Mutating a minibinder against a Bacillaceae helix-turn-helix protein

The target was a helix-turn-helix conjugative transposon-like domain-containing protein from Bacillaceae, or possibly one domain of it: MDEYDILSILKQLEPKLKSVLFQTSDDYREDLEQDLIERIIKIIKNNINHDCPGFFDFLGEELFV

The starting design was an 83-residue minibinder: NSSSEEIKELVNEVEQMLDFLENVLKLAKVPGKKEKALKKLEKVLKAAKKYREEYKDKNKSLGELSEWFIELVKIVIKQIKSQ

The two are predicted to dock like this:
Amino acid sequence: MDEYDILSILKQLEPKLKSVLFQTSDDYREDLEQDLIERIIKIIKNNINHDCPGFFDFLGEELFV
Amino acid sequence: NSSSEEIKELVNEVEQMLDFLENVLKLAKVPGKKEKALKKLEKVLKAAKKYREEYKDKNKSLGELSEWFIELVKIVIKQIKSQ
Repeated sequence: MDEYDILSILKQLEPKLKSVLFQTSDDYREDLEQDLIERIIKIIKNNINHDCPGFFDFLGEELFV
Repeated sequence: NSSSEEIKELVNEVEQMLDFLENVLKLAKVPGKKEKALKKLEKVLKAAKKYREEYKDKNKSLGELSEWFIELVKIVIKQIKSQ
């Protein structure tokens, strides 16, 4: 994966992950954010199989607006 | 090429997961809506666990994504219950 692709992923996801975590009161926020962002980047980079339904398609309408 | 499209789709799905959590956290701050927010999270937690069990052996990355999301949902549930 190109370095620009990784930076684009971070730019799209990290602000929102940080926003979610910033609203929690755990003292380990920075360490937790770093762990979760690294894991999600790895998951995205390693995904080469597309035969399964997406998570939201599996859930159907339950998530709504 | 085609793997780039799959990556974009997965990134968008993860963004939707995070948007959902942001929206539920916002809902939980509205007076009288805390229990509604918690019910949505409990439903999603159960569904995410079912998704994990259904697909963890068929697609390792989706299993790992489910685990990632489940962990985050539990953190948000804990936060809202403490409010």

All structures and outcomes here were computed, and none was confirmed by experiment.

The site was largely helical and hydrophobic. The binder's first helix ran along target Ile44, Leu13, Leu17 and Val20, with polar contacts to Gln12, Lys16 and Gln23. Its second helix lay against target Phe55 and Phe58, and its third covered target Leu36, Arg39, Ile40 and Ile43. Each candidate was made from the best design so far and judged against it.

The first candidate was Leu10Ile/Glu13Asp/Val14Leu, all in helix 1. Binder Leu10 had rested on target Ile44 and Asn47, and binder Val14 on target Leu13 and Ile40, while the glutamate hydrogen-bonded to the backbone of target Phe55 and Phe56. Predicted binding dropped. The new isoleucine only grazed target Ile43, the leucine kept only Leu13, and the aspartate lost the backbone bonds. Being one carbon shorter, aspartate probably could not reach them, though any of the three mutations could have contributed.

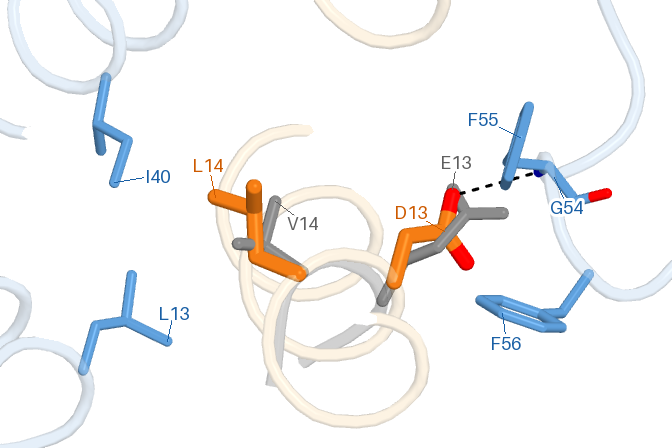
Glu13Asp/Val14Leu, with old side chains in gray, new ones in orange, and target Leu13, Ile40, Gly54, Phe55 and Phe56 in blue. In every panel, a dashed line is a polar contact in that particular model; the text follows the consensus of the predictions, so the two can differ.

Ile7Met/Glu13Val/Glu71Arg changed the same glutamate, a helix 1 isoleucine lying on target Met1 and Ile44, and a helix 3 glutamate paired with target Arg39. The computed verdict was impairment. Methionine traded target Ile44 for Ile9, and valine touched target Phe56 but could not bond to the backbone. The new arginine found target Asp35, at the price of sitting near the like charge of Arg39. Lost hydrogen bonds and repulsion were both plausible causes.

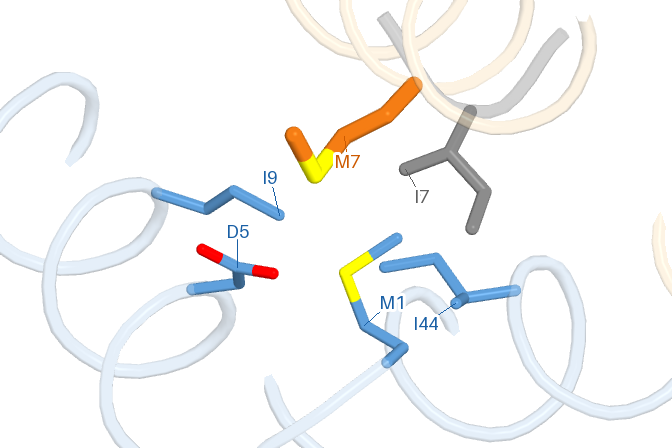
Ile7Met beside target Met1, Asp5, Ile9 and Ile44.

Lys29Tyr replaced a lysine far along helix 1 that hydrogen-bonded to target Gln23. Modelled association was strongly disfavored. The ring lay against Gln23 without making that bond, and binder Glu13 lost its packing against target Phe56. A flexible donor seemed to suit this polar spot much better than a bulky ring.

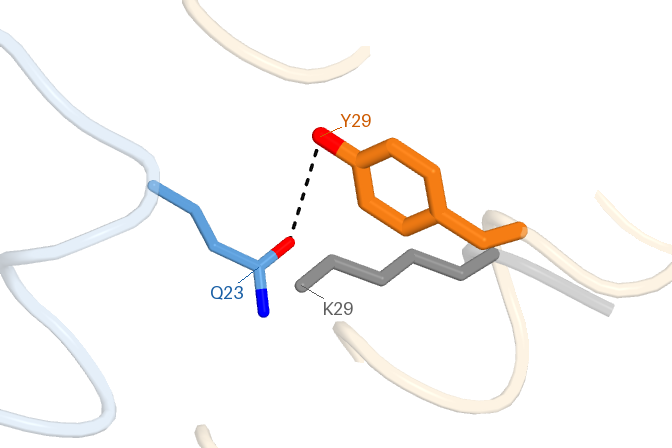
Lys29Tyr beside target Gln23.

In Asn12Tyr/Phe20Val/Lys40Trp, the helix 1 asparagine had bonded to target Gln12 and the phenylalanine had touched target Leu63, while the helix 2 lysine had no steady partner. Predicted binding fell sharply. The tyrosine made no lasting contact, the valine met target Phe56, and the tryptophan reached target Leu63 and Phe64. The new hydrophobic contacts apparently did not make up for what was removed, but the loss could not be pinned on one mutation.

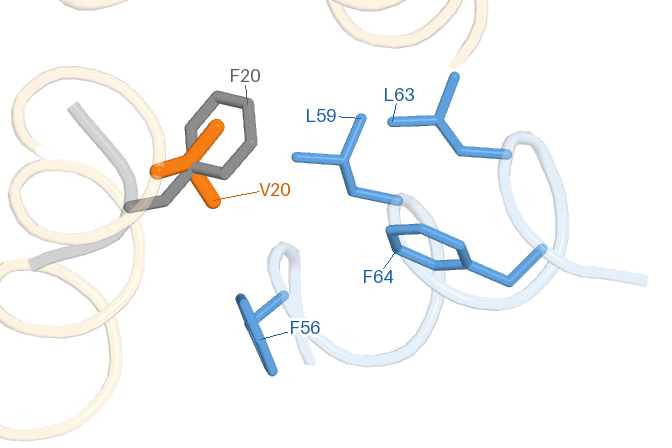
Phe20Val with target Phe56, Leu59, Leu63 and Phe64.

Leu25Lys/Lys50Ala/Trp68Phe altered one residue in each helix. The leucine had covered target Val20 and Gln23, and the lysine had leaned on target Phe58. The tryptophan had sat against target Leu36, Arg39 and Ile40, donating a hydrogen bond to the Leu36 backbone. The prediction was essentially no change. Binder Lys25 bonded to the backbone of target Ser19 and Val20, the alanine scarcely reached Phe58, and the phenylalanine kept the tryptophan's neighbors without its hydrogen bond. Gains and losses may have cancelled.

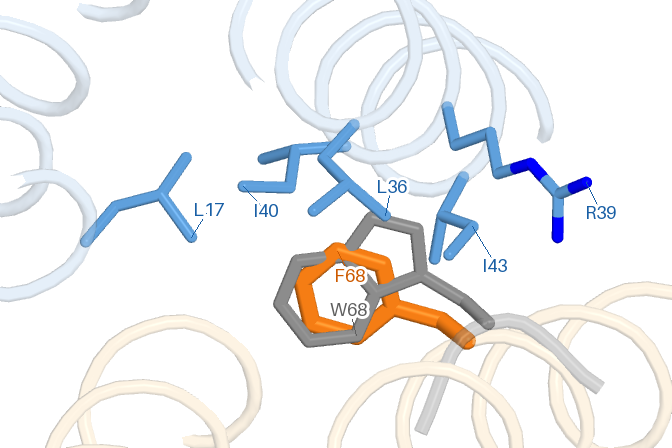
Trp68Phe among target Leu17, Leu36, Arg39, Ile40 and Ile43.

Val14Phe/Asp19Leu/Trp68Phe combined that helix 3 mutation with changes to the valine on target Leu13 and Ile40 and to an aspartate salt-bridged to target Lys16. Computed association was on par with the starting design. Binder Phe14 extended to target Ile43 and Ile44, and binder Phe68 also reached Ile43. The leucine lost touch with Lys16, however, and binder Glu13 came away from target Gly54 and Phe55. Broader packing perhaps offset the lost polar contacts.

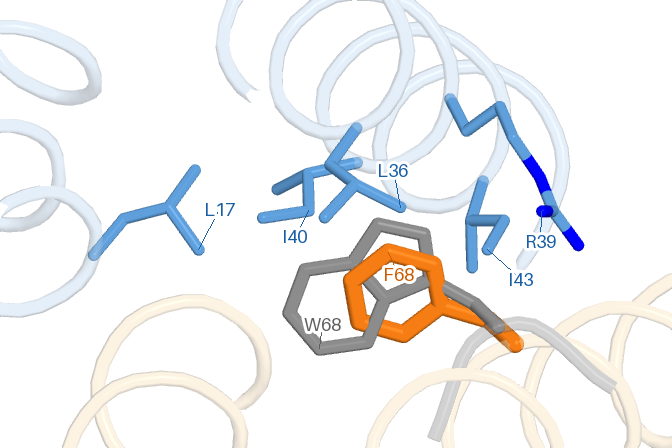
Trp68Phe in this candidate, with target Leu17, Leu36, Arg39, Ile40 and Ile43.

Val11Asp/Glu13Met/Leu18Tyr ran along helix 1. The valine had nestled among target Ile9, Gln12, Leu13 and Ile44, the glutamate had held the target backbone, and the leucine had lain on target Lys16 and Leu17. Expected binding dropped steeply. The binder could not be placed with confidence, so there were no new contacts to interpret. Putting a charge among hydrophobic residues was one likely cost, though it was not tested alone here.

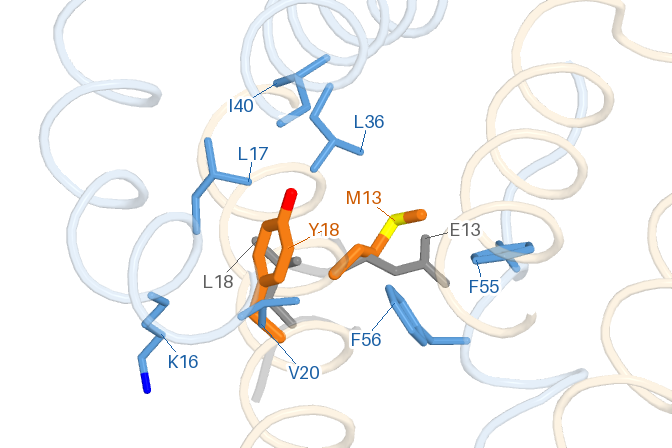
Leu18Tyr and Glu13Met, with target residues including Lys16, Leu17, Phe55 and Phe56.

Asp19Met changed only the helix 1 aspartate that paired with target Lys16. The modelled verdict was no real change. Methionine lay along the lysine without a salt bridge, and at the backbone of target Phe55, binder Tyr51 gained a hydrogen bond as binder Glu13 lost one. The charge pair with Lys16 therefore looked dispensable.

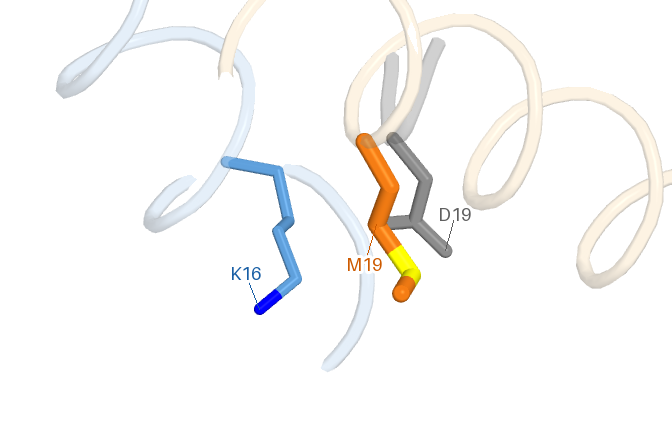
Asp19Met beside target Lys16.

Next came Glu15Lys/Gln16Arg/Lys50Tyr. The glutamate had bonded to target Gln12 and paired with Lys16, the glutamine had touched target Phe56, and the lysine had touched target Phe58. Predicted association was about equal to that of the starting design, which remained the best design so far. Binder Lys15 lay against target Gln12, Leu13 and Lys16, and the other two positions kept their aromatic partners. Even charge reversal was tolerated in this company, suggesting that the glutamate's salt bridge mattered little.

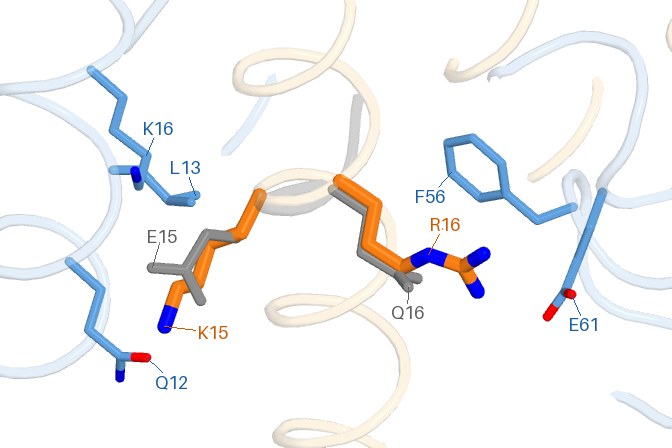
Glu15Lys/Gln16Arg with target Gln12, Leu13, Lys16, Phe56 and Glu61.

Lys29Ala returned to the helix 1 lysine that bonded to target Gln23. Computed binding dropped. Alanine made no steady contact, and new packing by binder Glu6 and Leu10 against target Ile48 did not compensate. Both a small and a large replacement had now lost the hydrogen bond and fared worse, which pointed to the bond itself as useful.

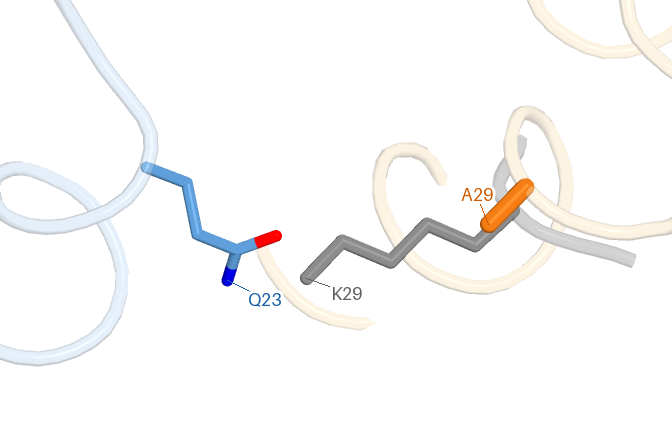
Lys29Ala beside target Gln23.

Val14Ile/Glu15Ser/Ala47Val involved the valine on target Leu13 and Ile40, the glutamate on target Gln12 and Lys16, and a helix 2 alanine that only brushed target Phe58, Leu59 and Glu62. The predicted verdict was improvement, and all three mutations were carried forward. Binder Ile14 added target Ile44 to its contacts, the serine hydrogen-bonded to Lys16, and binder Val47 settled against target Phe55, Phe58 and Leu59. Slightly larger hydrophobic side chains probably filled spare room on two helices, although no single mutation could be credited.

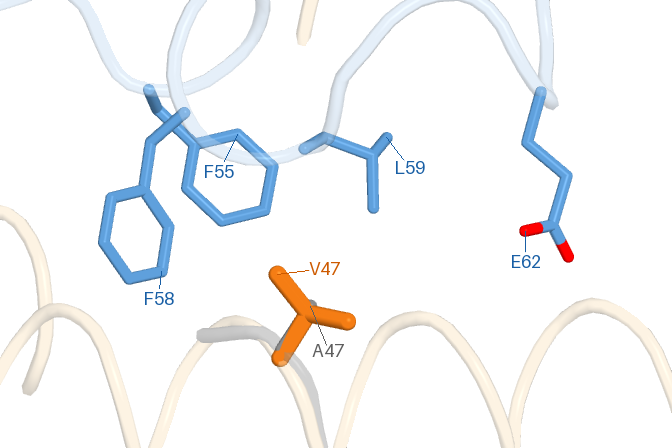
Ala47Val with target Phe55, Phe58, Leu59 and Glu62.

On that background, Gln16Glu put a charge on the helix 1 residue resting against target Phe56. Modelled association was on par with the best design so far, and the glutamine stayed. Glutamate made the same contact, presumably through the carbon stretch that the two side chains share, as arginine may have done earlier.

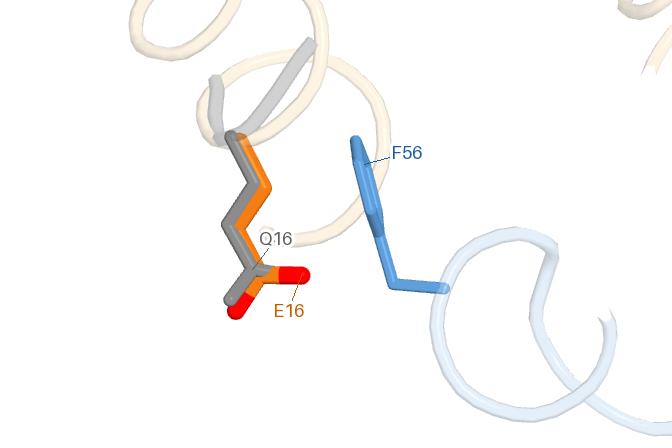
Gln16Glu beside target Phe56.

Asn59Ser lay in the loop between helices 2 and 3, where the asparagine by then made only glancing contact with target Asn47, Ile48, His50 and Cys52. Predicted binding rose, and the serine was kept. It merely skimmed target Asn49, so the contacts did not explain the gain. An effect on the shape of the loop was one possibility.

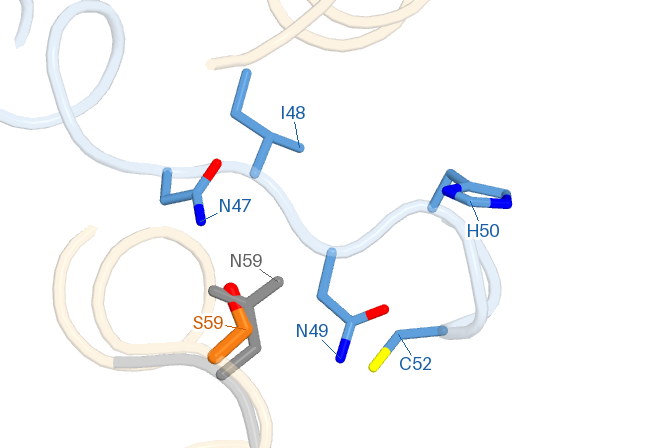
Asn59Ser near target Asn47, Ile48, Asn49, His50 and Cys52.

Leu18Glu replaced the helix 1 leucine lying on target Lys16 and Leu17. The computed verdict was severe impairment. Glutamate touched the same two residues but formed no salt bridge with the lysine. Elsewhere, binder Ser2 and Glu22 lost their hydrogen bonds to target Ile48 and Gln23, respectively. The likely cost was stripping water from a carboxylate beside a hydrophobic surface. The earlier candidate with the bulkier, more polar tyrosine here had also fared badly, though alongside other mutations.

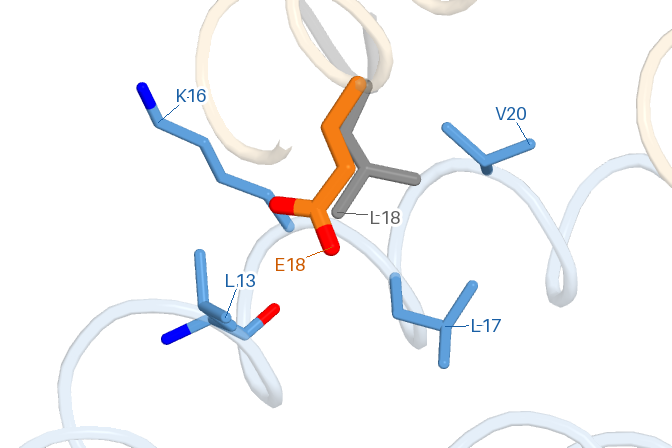
Leu18Glu with target Leu13, Lys16, Leu17 and Val20.

In Ile7Leu/Leu10Thr/Ser61Gln, the isoleucine had touched target Met1, the leucine had spanned target Ile43, Ile44 and Ile48, and the helix 3 serine had bonded to the Ile43 backbone. Association was predicted to be less favorable than for the best design so far. Binder Leu7 added target Ile9 and Ile44, but the threonine kept only Ile48, and the glutamine lay on target Asn46 and Ile48 without the backbone bond. Thinner cover of the target's isoleucines and the missing bond could each have hurt.

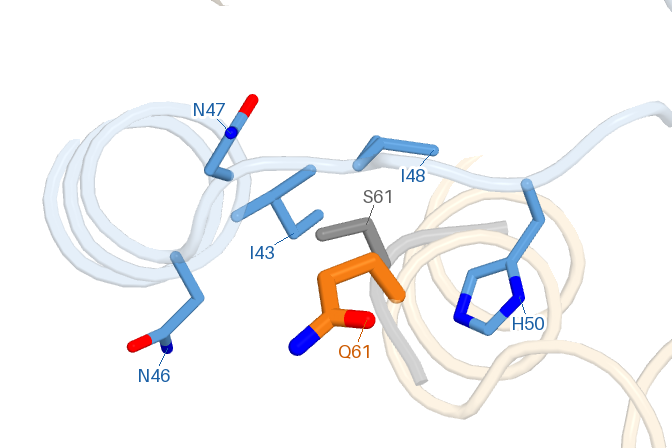
Ser61Gln with target Ile43, Asn46, Asn47, Ile48 and His50.

Ile14Leu exchanged one isomer for another at the helix 1 position facing target Leu13 and Ile40. Modelled binding dropped. Leucine touched both residues too, so the contacts gave no clear explanation. Finer shape may have mattered, since leucine here had also been part of a weaker candidate earlier. A strict need for branching near the backbone seemed unlikely, because phenylalanine had been tolerated in combination.

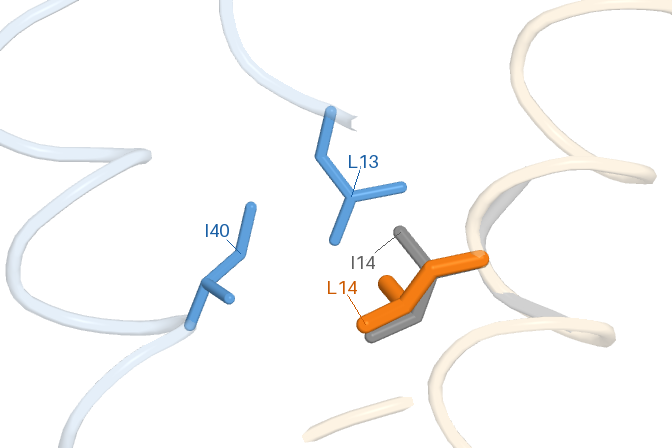
Ile14Leu with target Leu13 and Ile40.

Ile7Leu/Leu65Thr/Glu67Asp changed the isoleucine on target Met1 and two helix 3 residues, a leucine against target Ile43 and a glutamate just within reach of target Arg39. The predicted verdict was impairment. Binder Leu7 again added target Ile9 and Ile44, but the threonine hardly met Ile43 and the aspartate stayed marginal. Binder Leu10 also lost target Ile43, and binder Ile14 lost target Ile40. Looser packing around these isoleucines was a reasonable explanation, though the mutations were not separated.

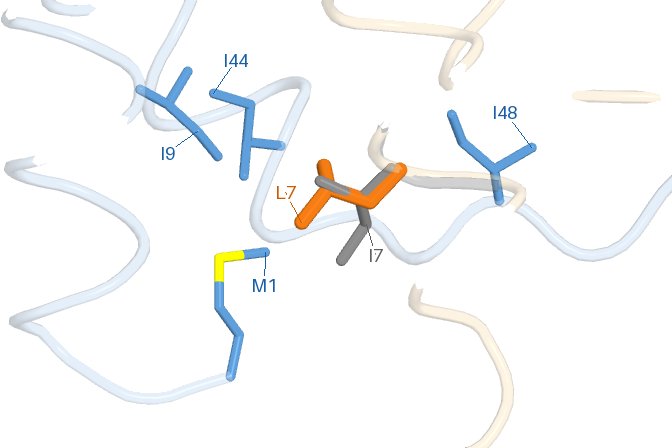
Ile7Leu with target Met1, Ile9, Ile44 and Ile48.

The best design overall carried Val14Ile/Glu15Ser/Ala47Val/Asn59Ser: NSSSEEIKELVNEISQMLDFLENVLKLAKVPGKKEKALKKLEKVLKVAKKYREEYKDKSKSLGELSEWFIELVKIVIKQIKSQ

It was predicted to bind far better than the starting design, and its interface was modelled with confidence.

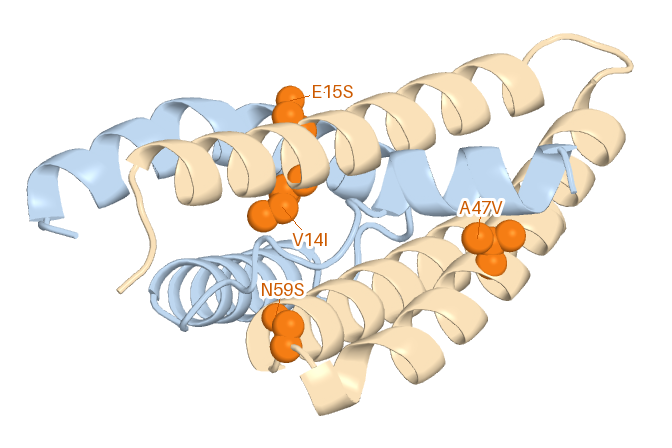
The final complex, with the target in pale blue, the binder in pale orange, and the side chains that differ from the start as orange spheres.

Taken together, the predictions favored a closely fitted hydrophobic face. On helix 1, binder Leu10, Val11, Ile14 and Leu18 covered the target's leucines and isoleucines, with isoleucine preferred to leucine at position 14. On helix 2, binder Val47 and Tyr51 met target Phe55 and Phe58, although the tyrosine was never varied. On helix 3, binder Leu65 covered target Ile43, and binder position 68 laid an aromatic ring on target Leu36, Arg39 and Ile40, with phenylalanine tolerated for tryptophan in combinations.

Around that face, the predictions favored binder Lys29 bonded to target Gln23, a serine at binder loop position 59 and, less certainly, binder Glu13 reaching the backbone of target Phe55. Binder positions 15, 16, 19 and 50 accepted varied chemistry, and salt bridges to target Lys16 appeared optional. The clearest things to avoid in the binder were a carboxylate at position 18 and the loss of the hydrogen bond at position 29. Combined mutations also argued against replacing Glu13 or putting polar side chains at positions 10, 11 and 65.